Side-chain replacements in a minibinder against a bacterial PPC domain

The binder covered a surface of a bacterial PPC domain-containing protein made up of strands, a neighboring helix and several loops, where aromatic side chains lay among acidic ones. Every structure described here was modelled, and each gain, loss or lack of change was a computational estimate rather than a measurement.

Target sequence: MKVKKHSGGYLVRLERGEEVTETLTGFLKKYDIQSGTVSGIGGIADADLGFYDLPSKTYLHKTIPGNLELIIYSGNITLVDGEPFIHAHAVVSGKDYKAYAGHFFNAEVAITGEFTIQPSDWVVHRRLDEVTGLKLMGI

Starting design, 69 residues: SRALDRAIAEFAKRFPQAAEELRELLRRYGGAKTPDQRRRQRFRILYFIQSSGGDAADLERILDGYDAQ

In silico complex, binder last:
């Protein structure tokens, strides 16, 4: 991972073989980033996407195999259990140009991951919402 | 084991379809050959639990059950 600080936050480049969610979360912990936004693009592999099925209160999972364009990665940073947590959705596509989208669980960087991280001065904790079964922003 | 099955069942009461995915994630965790692979698999389980409305205490209970088998 390579990092460059700028006036609006950080430019982060993930390297081949790094896991997107784990590596970004590790960066947030190391730099004490408790809230903000994260977005990016890149070349990844084996994307795990989800869809929250509200009646069953369960994420449906789908692994999109192989090398993929990370078209959109859009997320926010909040605290879960006192630690930084990324809630992100993504759009990915393969060489057939078909798009797959959903909640982003993980992927391995195949080429590069190019992310911007904008810390904020607000601290937001997520709390379990019994109606949805999800940890929602406590605002 | 009975301890692991109980830990998964308690988690599944709160998250009904999570048990099968959690078992698969634990299988991958048990198959990790290096400390880096084990750390990555542990993170995947934690992130799955937290995304599913659970917390770090749920992870500790599940891994305690896993280690008891």
């Amino acid at each position: 991972m390579k990092v460059k600080k700028h006036s609006g936050g950080y430019l982060v480049r993930l390297e081949r073989g790094e896991e997107v969610t784990e590596t970004l979360t590790g960066f947030l912990k190391k730099y004490d980033i408790q809230s903000g936004t994260v977005s990016g693009i890149g070349g990844i592999a084996d994307a795990d996407l989800g869809f929250y099925d509200l009646p069953s209160k369960t994420y449906l999972h789908k692994t999109i195999p192989g090398n993929l364009e990370l078209i959109i990665y859009s997320g926010n940073i909040t605290l879960v259990d006192g630690e930084p947590f990324i809630h992100a959705h993504a759009v990915v596509s393969g060489k057939d140009y078909k798009a797959y989208a959903g909640h982003f669980f993980n992927a391995e960087v195949a080429i590069t991951g190019e992310f911007t991280i904008q810390p904020s001065d607000w601290v937001v904790h997520r709390r379990l919402d019994e109606v949805t079964g999800l940890k929602l922003m406590g605002i | 084991s009975r301890a692991l099955d109980r830990a998964i069942a308690e988690f599944a009461k709160r998250f009904p379809q999570a048990a099968e995915e959690l078992r698969e994630l634990l299988r991958r965790y048990g198959g990790a050959k290096t400390p880096d692979q084990r750390r990555r698999q542990r993170f995947r389980i934690l992130y799955f639990i937290q995304s599913s409305g659970g917390d770090a205490a749920d992870l500790e209970r599940i891994l305690d059950g896993y280690d008891a088998q």

The binder's third helix supplied most of the starting interface, with Phe43 against target Thr21, Glu22 and Thr25, and Tyr47 against target Thr21, Phe85 and Phe105. All replacements were made in the binder, and each variant was built on and compared with the running best.

E21R increased predicted affinity and was carried forward. In the binder's second helix, Glu21 had only packed against target His61. Arg21 kept that contact, hydrogen-bonded to the histidine and formed a salt bridge with target Asp48. A positive charge probably suited this acidic neighbor better than a negative one.

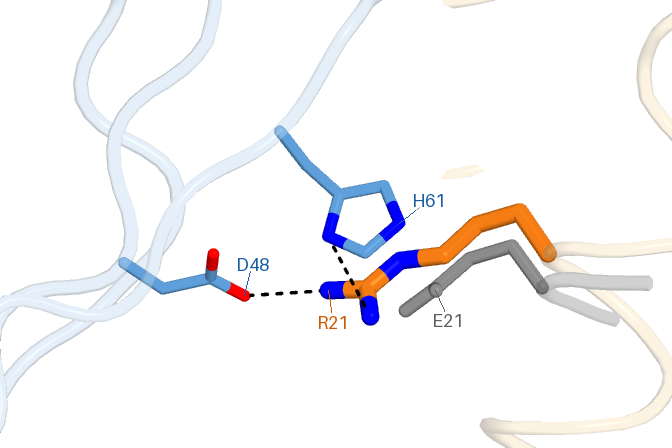
E21R beside target Asp48 and His61, with the old side chain gray, the new one orange and target residues blue. Only one of the repeated predictions is pictured each time, with dashes for its possible hydrogen bonds; the text follows the consensus of the predictions, so the two can differ.

Q17R/S52D was predicted to be strongly deleterious and was discarded. Loop residue Arg17 lay against target Ser56 and Thr58 as glutamine had, and Asp52, like serine, only grazed the target. Binder Arg40 lost a salt bridge to target Glu108, but Tyr47 and Ser51 gained contacts, leaving the size of the decline unexplained.

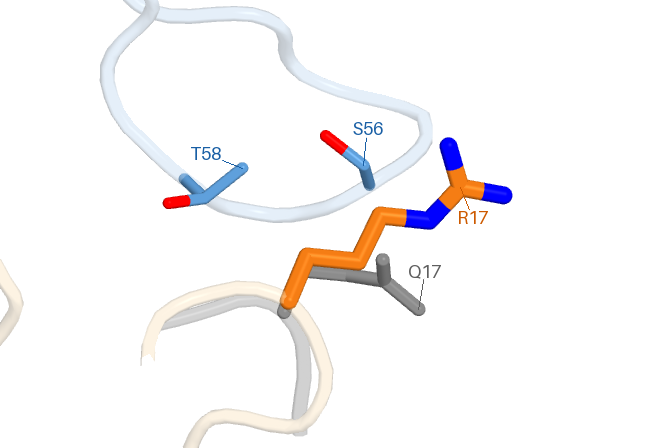
Q17R with target Ser56 and Thr58.

E24H/R44E was predicted to be neutral, so the running best stood. Position 24 went from brushing target His61 to no lasting contact. Glu44 hydrogen-bonded to target Asn106, where arginine had packed, but brought negative charge near target Asp48. These effects may have offset each other.

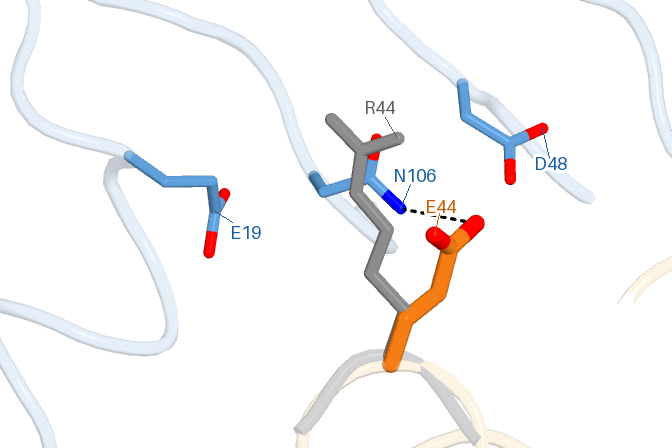
R44E with target Glu19, Asp48 and Asn106.

Y47F/S52Q was far less likely to bind, by the model, and was dropped. No reliable binding arrangement emerged. Phenylalanine lacks the hydroxyl with which Tyr47 could hydrogen-bond to the backbone of target Ile86, a plausible cause, although the larger side chain at 52, near target Tyr59, may also have contributed.

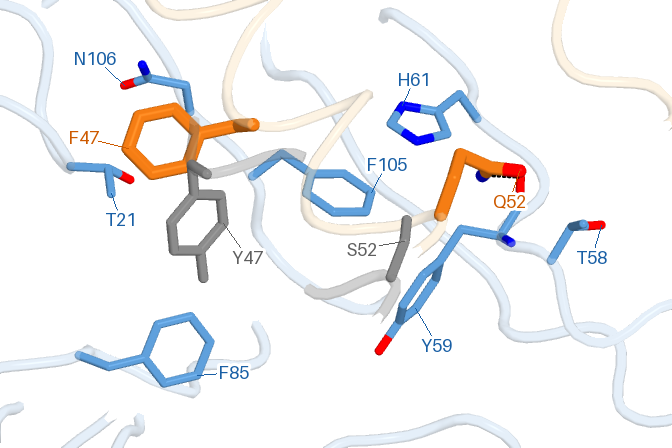
Y47F/S52Q with target Thr21, Tyr59, Phe85, Phe105 and nearby residues.

Q17H/R40K/F48W/A56S was predicted to be beneficial and became the running best. Trp48 packed against target Phe105, which phenylalanine had scarcely reached, presumably because its ring system is larger. Lys40 kept the hydrogen bond to the backbone of target Gly17 and exchanged the Glu108 salt bridge for packing against Glu19. His17 and Ser56 preserved their predecessors' contacts, while Arg21 lost its hydrogen bond to target His61. No single replacement could be credited.

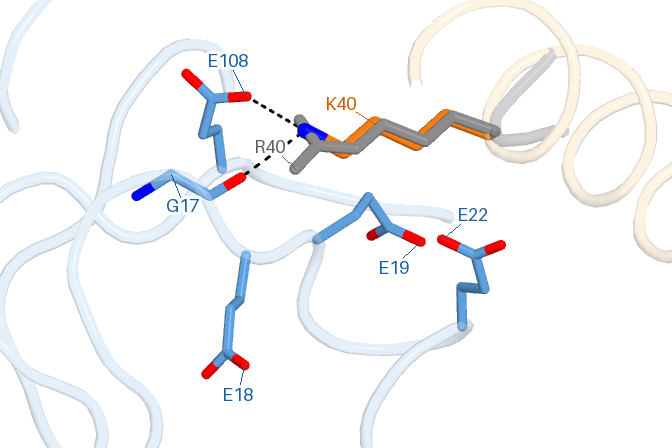
R40K with target Gly17, Glu18, Glu19, Glu22 and Glu108.

With R21I/R39K, predicted affinity fell sharply and the pair was rejected. The model could not place the binder with confidence. Isoleucine could offer no charge to the region around target Asp48 and His61, and the shorter lysine may have been less able to maintain Arg39's salt bridge with target Glu22.

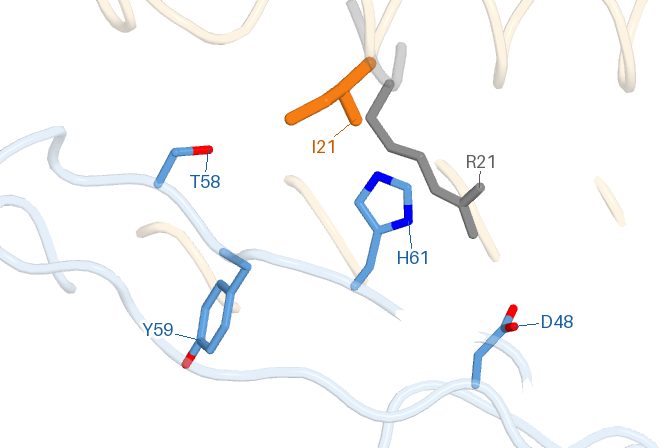
R21I, laid onto the earlier design's pose, with target Asp48, Thr58, Tyr59 and His61.

Y47K/G53A was predicted to be highly deleterious and was not kept. The binding geometry was again uncertain. A flexible, charged lysine was probably a poor substitute for a ring lying against target Phe85 and Phe105. Alanine may also have strained the loop at Gly53, which had skimmed target Leu128, Gly133 and Lys135.

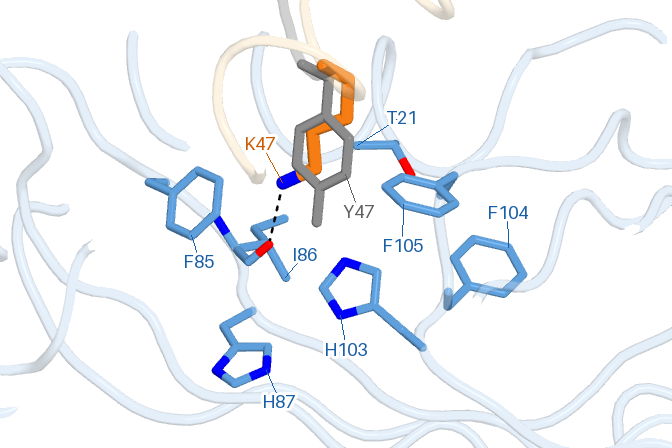
Y47K with target Thr21, Phe85, Ile86, Phe105 and nearby residues.

R39Y/K40R/F43Y/W48Y greatly decreased predicted affinity, leaving the running best unchanged. Tyr39 rested against target Glu22 without the former salt bridge, though Arg40 now paired with both Glu22 and Glu108. Tyr43 hydrogen-bonded to target Thr25 instead of packing against it, and Tyr48 still met Phe105. With so much preserved or compensated, the contacts gave no clear explanation.

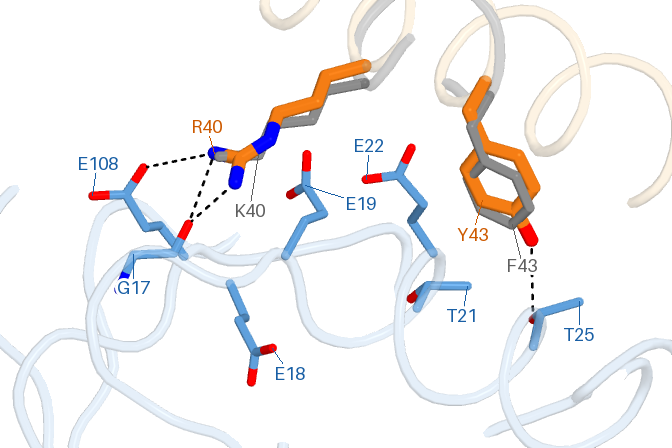
K40R and F43Y with target Gly17, Thr21, Glu22, Thr25, Glu108 and nearby residues.

R44N/W48V made binding much less likely in the model and was set aside. Asn44 hydrogen-bonded to target Asn106, which arginine had only brushed, but the small Val48 met His61 instead of Phe105. Binder Lys40 also shifted from target Gly17 and Glu19 to Glu22. The loss of aromatic packing at 48 may have outweighed the new bond.

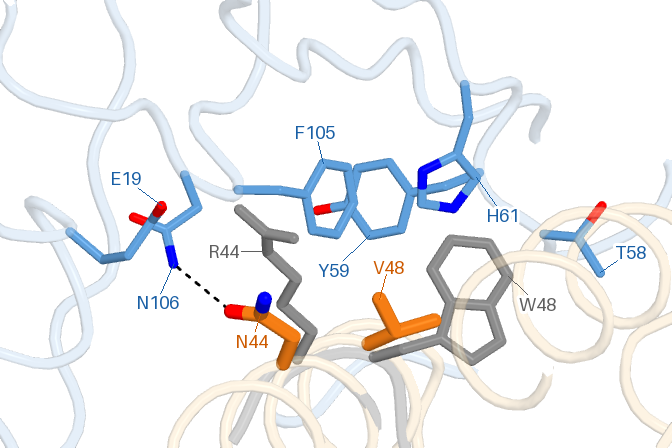
W48V and R44N with target His61, Phe105, Asn106 and nearby residues.

For R39I/S51D, the prediction was a large loss of affinity, and neither replacement was retained. No dependable complex was obtained. Isoleucine could not form the salt bridge to target Glu22. Aspartate introduced a charge where Ser51 had sat loosely among target Tyr59, Phe85, His103, Phe105 and Leu134, a largely nonpolar setting likely to disfavor it.

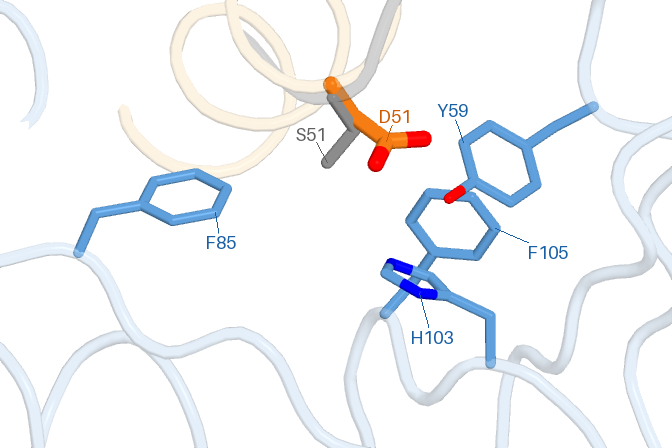
S51D, laid onto the earlier design's pose, with target Tyr59, Phe85, His103 and Phe105.

D55S/L59F raised predicted affinity and gave a new running best. Loop residue Asp55 had been close to target Asp81, and serine probably relieved that repulsion while making little contact itself. The adjacent Ser56 gained a further hydrogen bond and packing with Asp81. Position 59, in the fourth helix, had no persistent target contact before or after, although an indirect contribution remained possible.

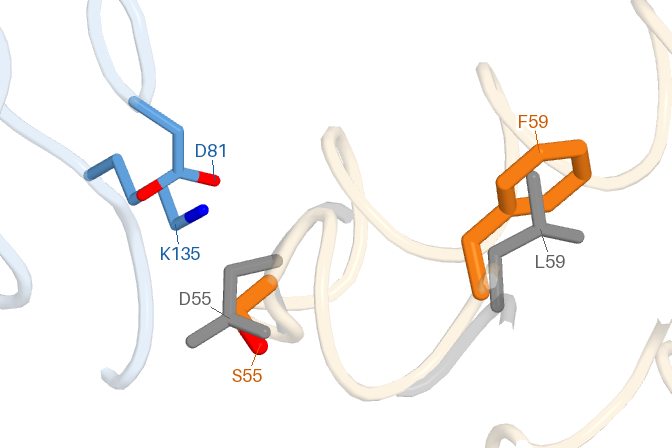
D55S/L59F with target Asp81 and Lys135.

R39L/S52D was predicted to weaken binding considerably and was discarded. Leu39 hardly reached target Glu22, losing arginine's packing and salt bridge, while Asp52 remained peripheral. Binder Trp48 came away from target Tyr59 and Phe105, and Arg44 took over from Arg21 in pairing with target Asp48. Both variants containing Asp52 thus fared badly, but neither isolated it.

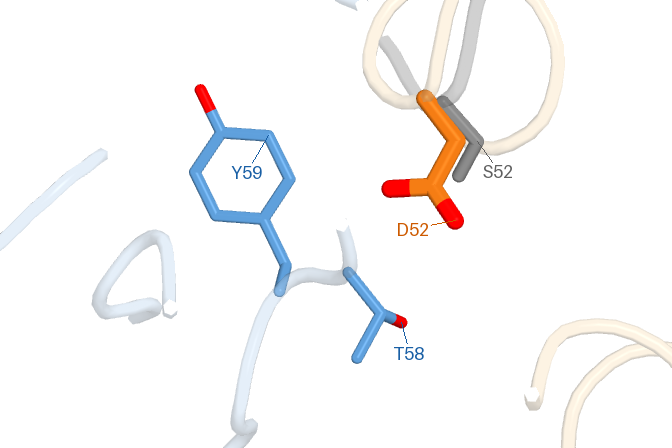
S52D with target Thr58 and Tyr59.

H17N/R21K/R44K/S56P decreased predicted affinity and was not adopted. Asn17 hydrogen-bonded to the backbone of target Ser56, and Lys44 still packed against Asn106. However, Lys21 lacked the salt bridge to target Asp48, and Pro56, with neither a backbone NH nor a hydroxyl, gave up the hydrogen bonds to target Asp81. Those two losses were plausible causes.

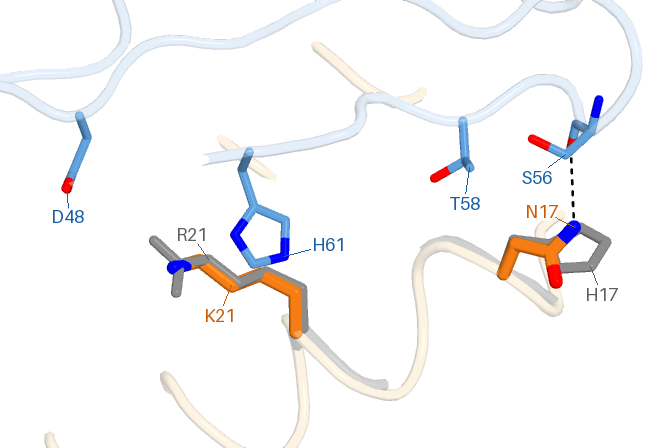
H17N and R21K with target Asp48, Ser56, Thr58 and His61.

A18S/Q50L was more likely to bind, by the model, and replaced the running best. Ser18 hydrogen-bonded to target Thr58, which alanine had only grazed. Leu50 packed against target Val80 and Phe85 as glutamine had, but offered these hydrophobic partners a nonpolar side chain. Binder Arg21 and Trp48 also gained hydrogen bonds to target His61. Either replacement could have been responsible.

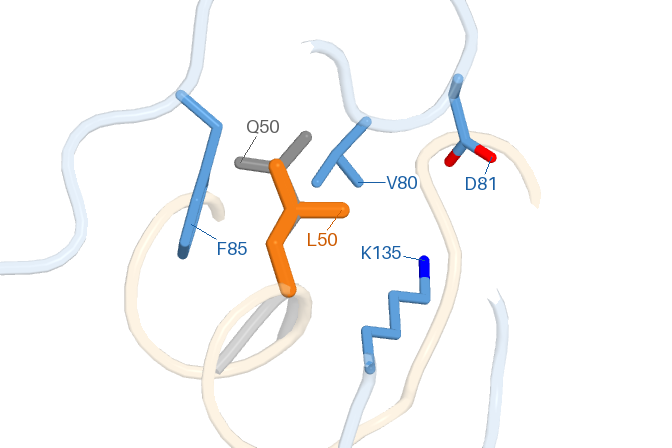
Q50L with target Val80, Asp81, Phe85 and Lys135.

Y47Q/L50A lowered predicted affinity steeply and was rejected. Gln47 packed against target Phe105 and hydrogen-bonded to its backbone, but lost tyrosine's contacts with Thr21, Phe85 and Ile86. Ala50 no longer reached Val80 and made only slight contact with Phe85. Together, the smaller side chains probably left this hydrophobic patch poorly covered.

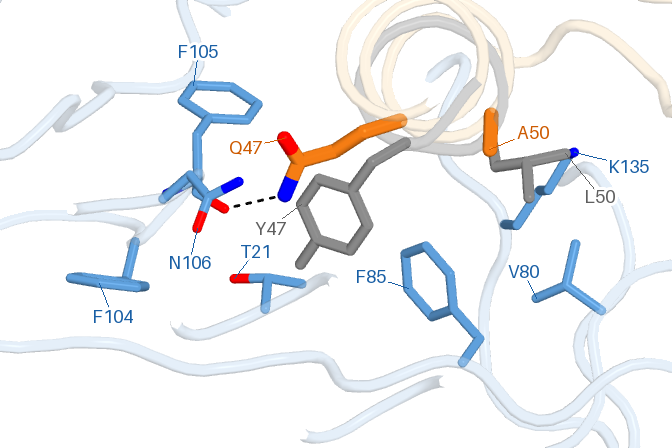
Y47Q/L50A with target Thr21, Val80, Phe85, Phe105 and nearby residues.

R39K/S51V was predicted to be deleterious and was not carried forward. Lys39 lay against target Glu22 without forming the salt bridge, suggesting that positive charge alone was insufficient. Val51 packed against target Tyr59 and Phe85 rather than Phe105. Binder Arg44 and Trp48 lost hydrogen bonds to target Asn106 and His61, and new contacts elsewhere apparently did not compensate.

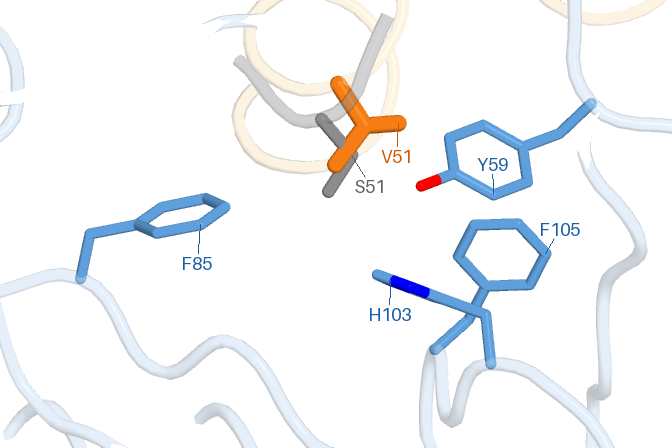
S51V with target Tyr59, Phe85, His103 and Phe105.

The best design overall carried Q17H/A18S/E21R/R40K/F48W/Q50L/D55S/A56S/L59F. Its predicted affinity was far higher than that of the starting design, and its interface was modelled with confidence.

Final sequence: SRALDRAIAEFAKRFPHSAERLRELLRRYGGAKTPDQRRKQRFRILYWILSSGGSSADFERILDGYDAQ

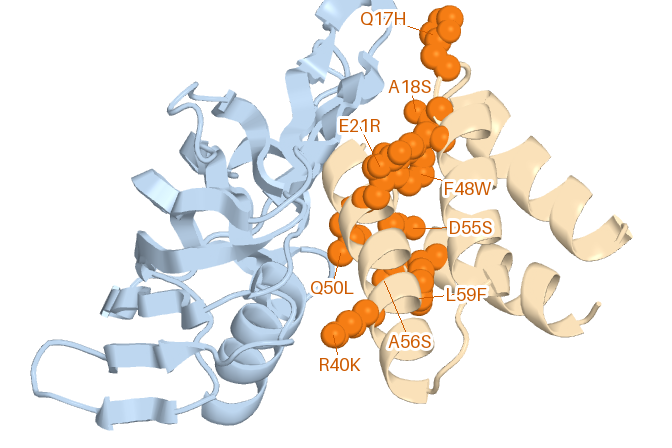
The final complex, with the target pale blue, the binder pale orange and side chains that differ from the start shown as orange spheres.

Overall, the predictions favored a hydrophobic center on the binder's third helix: Tyr47 against target Phe85 and Phe105 with a hydrogen bond to the Ile86 backbone, a large aromatic at 48, Leu50 against target Val80 and Phe85, and Phe43 against the target helix. Around it, they favored positive side chains facing target acids, with Arg21 at Asp48, Arg39 at Glu22 and Lys40 near Glu19 and Glu108. Small polar residues suited the edges, with Ser18 at target Thr58, and Ser55 and Ser56 at target Asp81.

The predictions argued against replacing Tyr47 or Arg39, exchanging Arg21 for lysine or isoleucine, small side chains at 48 or 50, proline at 56, aspartate at 55, and larger or charged substitutes for Ser51 and Ser52. Only E21R was tested alone, so the other preferences were inferred from replacements made in combination.